# Interface substitutions in a minibinder against a Bacillaceae IPExxxVDY family protein

Target, an IPExxxVDY family protein from Bacillaceae: MKYATYNQKDYQLNIRNDMLRLRSNTPDPGFQELIDLGGNKHPNLYIKVVAIEEVNFAYELDFLVTYKGKEFSPYSLGGHILDENEISLFSMDSNDVACYGFEKQEQFVFKKDVPLDDIESIIEVKKPILIFEDLPERRNIIPRVEVRDYIMKLDN

Starting minibinder, 92 residues: MRYTLEEFKEMLRDILEKYSVKEIKMRQEEENGEEYFVFEIKAEGLPEPIEIEVDRMPGVGPDYYTKQTMKLLDDLNYDIILKDGVILILDN

The site has three parts. Target R16, R21 and R23 form a basic patch, bordered by target L34, L37, H42 and L45, that faces the binder's C-terminal region. Target M1, K2 and E60 meet the binder's second helix. Target Y75 and K111 lie by the start of that helix and the preceding loop.

All structures and binding outcomes here are predicted, and none is measured. Each variant is built on and compared with the reference, the best design so far. Target residues are always labelled as such; all others belong to the binder.

## The basic patch and the target's N-terminus

The first variant is V60T+D91W. Both positions lie in loops: V60 rests against target Y75, and D91 forms a salt bridge with target R16. With V60T+D91W included, the binder is expected to track the reference closely, and the starting design stays. T60 makes no consistent contact, while W91 lies against target N14, R16, R21 and L37. The broad indole surface may offset the lost interactions.

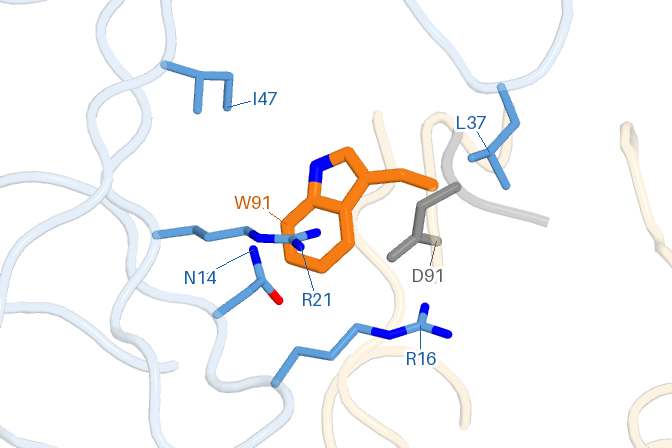
D91W near target N14, R16, R21 and L37, with the old side chain in gray, the new one in orange and target residues in blue. Each close-up shows one of several predicted models, with close polar atoms joined by dashes; the discussion ignores those that don't recur across predictions.

V60A+D74P shortens the valine on target Y75 and replaces helical D74, which touches target M1 and holds target K2 through hydrogen bonds and a salt bridge. The model suggests that the pair leaves affinity far lower than before. No reliable complex emerges. Proline may distort the helix, although the smaller side chain at 60 could also contribute.

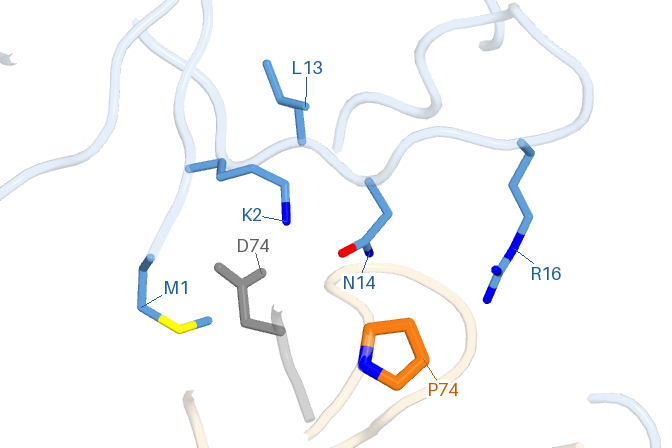
D74P overlaid on the reference pose, near target M1, K2 and N14.

V60K+D79N puts a charge beside target Y75 and neutralizes loop residue D79, which pairs with target R21 and R23 and hydrogen-bonds to target N14. For this variant, predicted binding is lower. The binder's placement is uncertain. Asparagine cannot form the salt bridges, and lysine may suit the aromatic contact poorly, but the two effects are not separated.

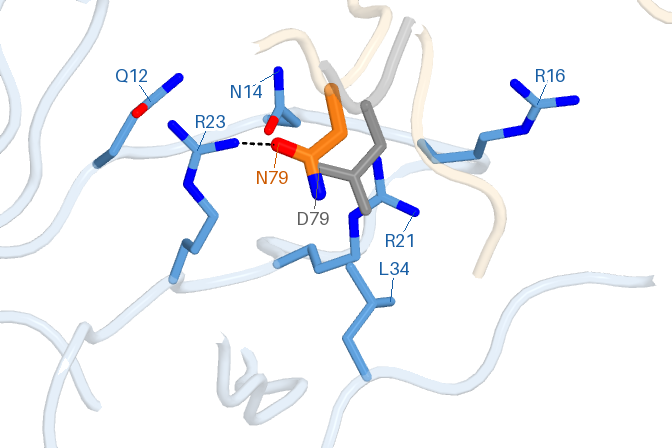
D79N beside target N14, R21 and R23.

D79E lengthens the same arginine-bound side chain by one methylene and keeps its charge. As long as D79E is included, the binder is predicted to outbind the starting design, and this variant becomes the reference. E79 retains both salt bridges and lies against target N14. Its longer reach probably lets the carboxylate meet the arginines with less strain.

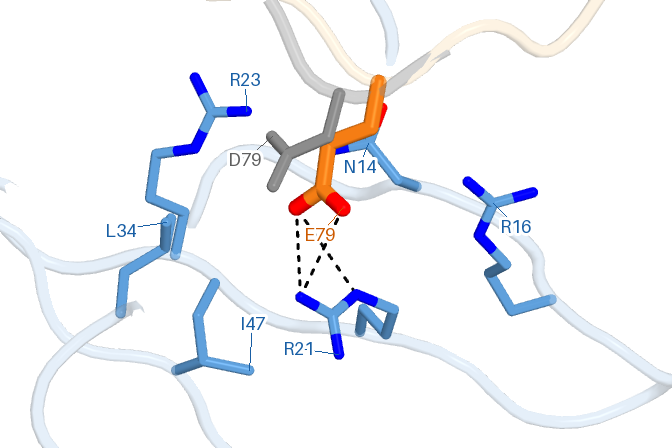
D79E among target N14, R21, R23 and L34.

## The second helix and its flanking segments

Y64E replaces a helical tyrosine that contacts target Y75 and S76. The model suggests that it lowers affinity. E64 still touches target Y75, and N77 gains contacts with target K2 and I15, but L90 loses its backbone hydrogen bond to target L37. A carboxylate is probably a poorer partner for the target tyrosine than another aromatic ring.

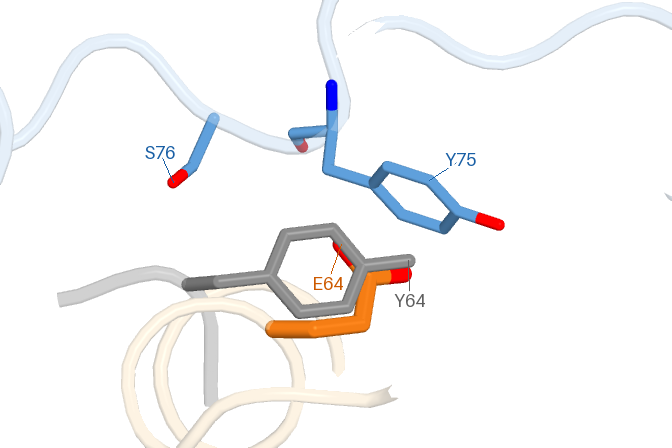
Y64E beside target Y75 and S76.

G59Y+I80D alters two residues that hydrogen-bond through their backbones: loop residue G59 to target S88, and strand residue I80 to target R23. For this pair, computed binding is much lower. The model finds no convincing arrangement. Tyrosine may crowd the loop, or aspartate, a poor strand former, may unsettle the backbone at 80.

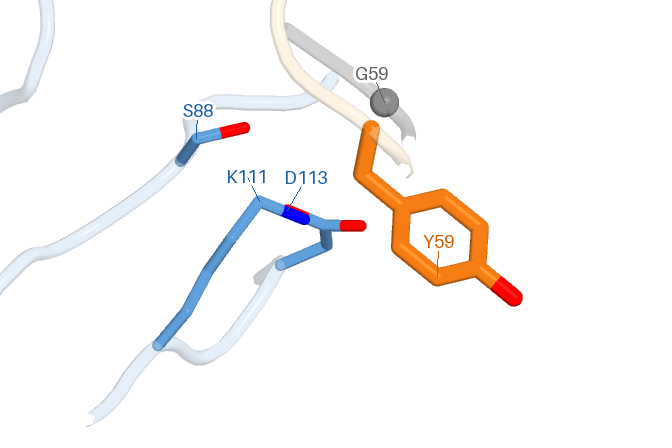
G59Y overlaid on the reference pose, near target S88, K111 and D113.

D74I+I81D replaces the aspartate paired with target K2 and a strand isoleucine that sits against target H42 and L45. With both included, the binder is expected to fall far short of the reference. Its position cannot be assigned with confidence. Each substitution plausibly mismatches its surroundings, one removing an acid beside a lysine and the other placing a charge against a leucine.

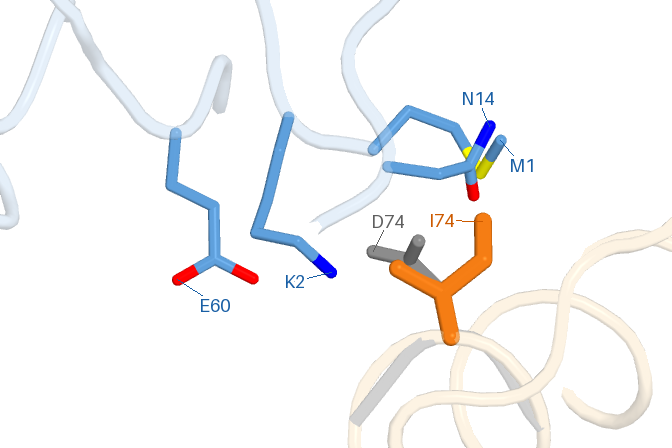
D74I overlaid on the reference pose, near target M1, K2 and E60.

K67F+E79N changes a helical lysine that grazes target L77, along with the glutamate bridging target R21 and R23. The model suggests that affinity drops sharply. There is no dependable structure to inspect. Asparagine at 79 again accompanies a loss, consistent with a cost for breaking the salt bridges, but the phenylalanine may share responsibility.

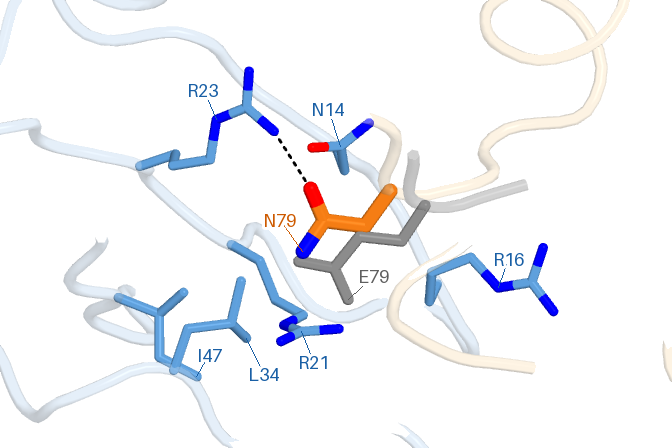
E79N near target N14, R21 and R23.

D63I acts near the start of the helix, where D63 only brushes target S76, G78 and H80. For D63I, predicted binding is far lower. The complex is poorly defined, and the faint original contacts do not explain so large a loss. A β-branched hydrophobic residue may be ill suited to the helix's first turn.

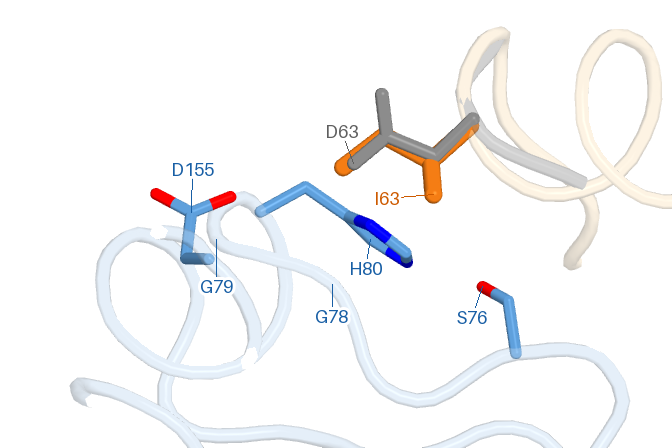
D63I overlaid on the reference pose, near target S76, G78 and H80.

N77Q extends a loop asparagine in marginal contact with target K2 and R16. With N77Q present, the binder is predicted to underperform the reference by a wide margin. No trustworthy binding mode remains. Because the amide is conserved, side-chain length or asparagine's ability to support tight turns may matter; the contacts alone give no explanation.

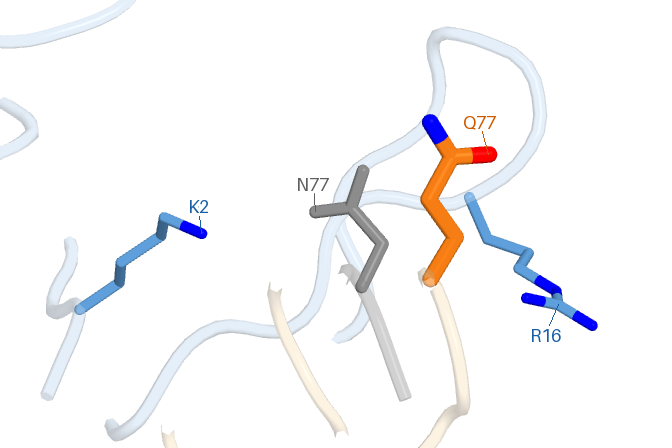
N77Q beside target K2 and R16.

P58L+G61P moves a proline within the loop before the helix. The P58 backbone hydrogen-bonds to target K111, and G61 scarcely reaches target H80. The model suggests that the pair leaves affinity higher than before, and both substitutions join D79E in the reference. P61 contacts target Y75 and S88, L58 grazes target Q105, and D63 settles against target H80. G59 switches its backbone hydrogen bond from target S88 to target K111. The relocated proline may stiffen the loop in a better-fitting shape, though neither substitution is tested alone.

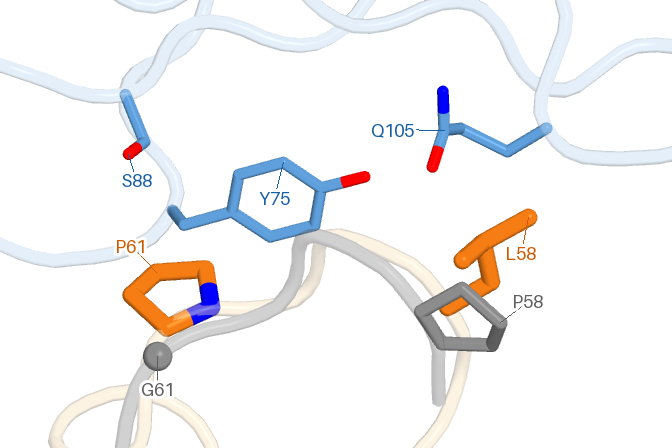
P58L+G61P near target Y75, S88 and Q105, with the earlier binder overlaid on the new pose.

D74R+N77Q reverses the charge paired with target K2, close to target E60, and lengthens the asparagine that skims target K2, I15 and R16. For this combination, modelled binding is much lower. The binder has no well-defined placement. N77Q alone causes a large loss in the previous reference, so arginine evidently fails to rescue it, but its own effect is unknown.

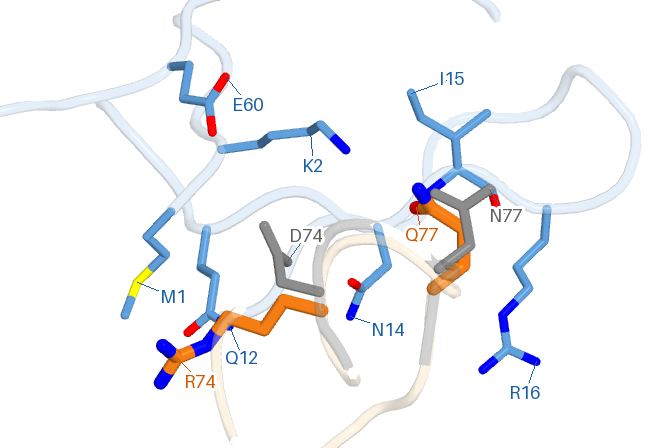
D74R+N77Q near target K2, I15, R16 and E60.

## The loops and the start of the second helix

L90V shortens a loop leucine that contacts target L34, D36 and H42 and shares a backbone hydrogen bond with target L37. With L90V included, the binder is expected to stay level with the reference, which keeps leucine. V90 still touches target L34 and D36 but loses the other interactions, suggesting that partial coverage of this edge suffices.

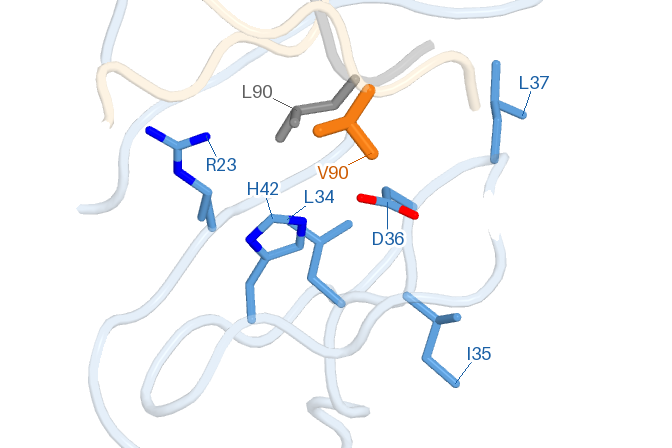
L90V among target L34, D36, L37 and H42.

G59S+N77F changes the glycine whose backbone bonds to target K111 and the asparagine lightly touching target K2, I15 and R16. The model suggests that these substitutions leave affinity far lower. No credible complex is obtained. The result fits a need for asparagine at 77, although serine could also restrict a loop conformation open to glycine.

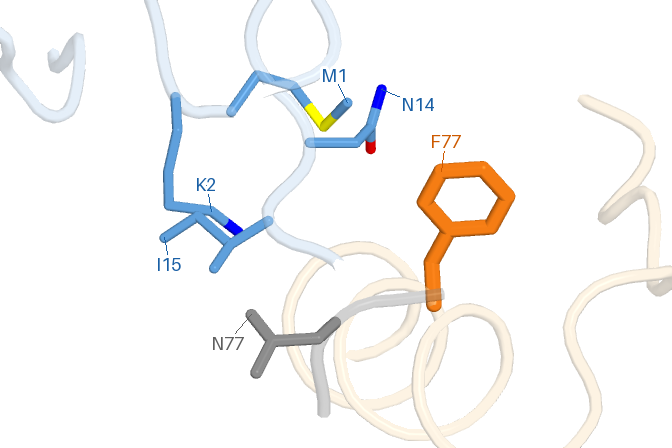
N77F overlaid on the reference pose, near target K2, N14 and I15.

D63P+E79M removes two acids: D63 hydrogen-bonds to target H80, and E79 pairs with target R21 and R23. For D63P+E79M, predicted binding is steady, and the reference is unchanged. P63 rests on target H80, while M79 contacts target N14, R21, L34 and I47. D91 gains a salt bridge to target R21, and the Y78 backbone bonds to target N14. These interactions may compensate for the missing charges. Proline often fits a helix's first turn, which could explain the contrast with D63I.

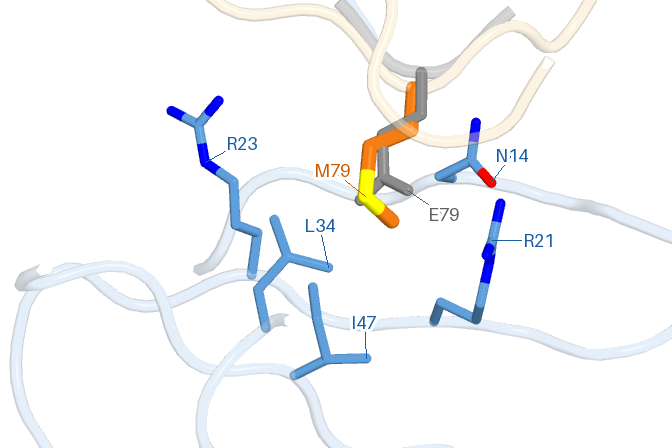
E79M among target N14, R21, L34 and I47.

E79Y+I80V replaces the same glutamate and trims I80, which touches target M1 and bonds through its backbone to target R23. As long as both are included, the binder is predicted to underperform the reference. Y79 contacts target N14, R21 and I47 without salt bridges. V80 loses target M1, and its backbone bonds to target Q12 instead. A rigid ring may adapt less well than methionine, or the altered strand contacts may be costly.

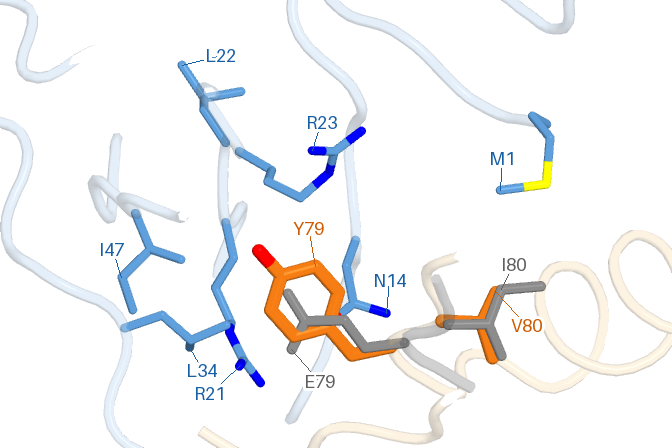
E79Y+I80V near target M1, N14, R21, R23 and I47.

E79D restores the starting residue where glutamate contacts target N14, R21 and R23. The model suggests that it leaves affinity lower than before. D79 keeps both salt bridges but no longer lies against target N14. This agrees with the earlier D79E comparison and implies that reach matters even when charge is unchanged.

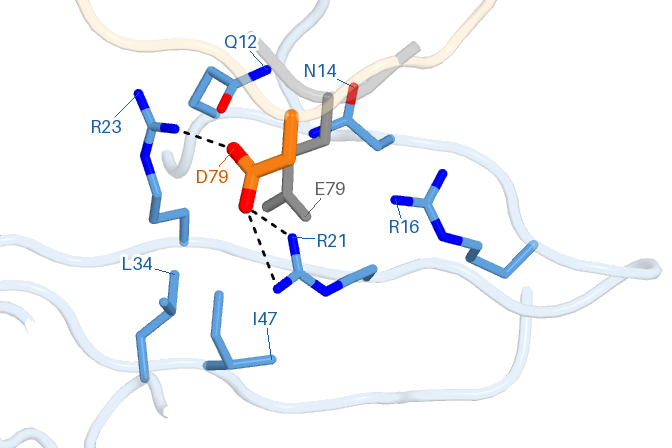
E79D beside target N14, R21 and R23.

V60L+D63E lengthens both the valine on target Y75 and the aspartate bonded to target H80. For this pair, computed binding is higher, and the variant becomes the reference. E63 keeps the histidine hydrogen bond, contacts target G78 and bonds to the backbone of target G79 and H80. L60 stays on target Y75, joined by L58, which takes over the bond to target K111 from G59. P61 leaves target Y75 and S88. The added hydrogen bonds may outweigh repulsion between E63 and nearby target D155, although the leucine could equally contribute.

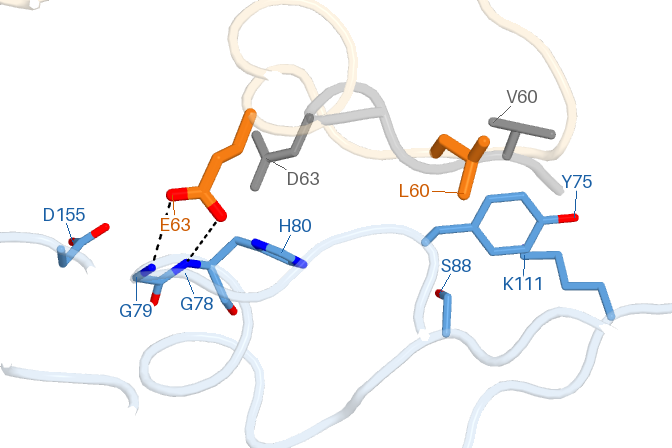
V60L+D63E near target Y75, G78, G79, H80 and D155.

## The interface as a whole

The best design carries P58L+V60L+G61P+D63E+D79E. It is predicted to bind far better than the starting design, and its interface is modelled with confidence.

Final minibinder: MRYTLEEFKEMLRDILEKYSVKEIKMRQEEENGEEYFVFEIKAEGLPEPIEIEVDRMLGLPPEYYTKQTMKLLDDLNYEIILKDGVILILDN

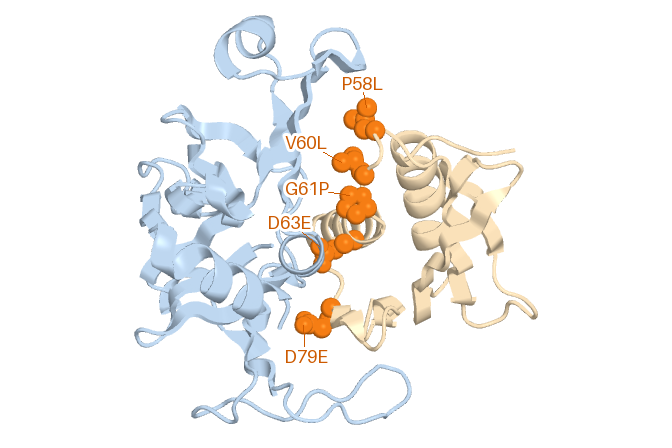
The final complex, with the target in pale blue, the binder in pale orange and side chains that differ from the start as orange spheres.

At the basic patch, the predictions favor a long, flexible side chain at binder position 79. Glutamate, paired with target R21 and R23, outranks aspartate in both direct comparisons. Methionine is tolerated alongside D63P, whereas asparagine and tyrosine appear only in weaker double variants. Positions 90 and 91 seem more permissive.

Around target Y75 and H80, the predictions favor leucines at 58 and 60, proline at 61, tyrosine at 64 and a glutamate at 63 that reaches the target backbone. Except for Y64, these preferences rest on paired substitutions. Near the target's N-terminus they favor keeping N77, despite its modest contacts in earlier designs. Less direct evidence supports an acid at 74 for target K2, glycine at 59, and isoleucines at strand positions 80 and 81.

The clearest substitutions to avoid are D63I, N77Q, Y64E and E79D, each of which lowers predicted binding on its own. Proline at 74 and acids at 80 or 81 also warrant caution, although their individual costs are not isolated.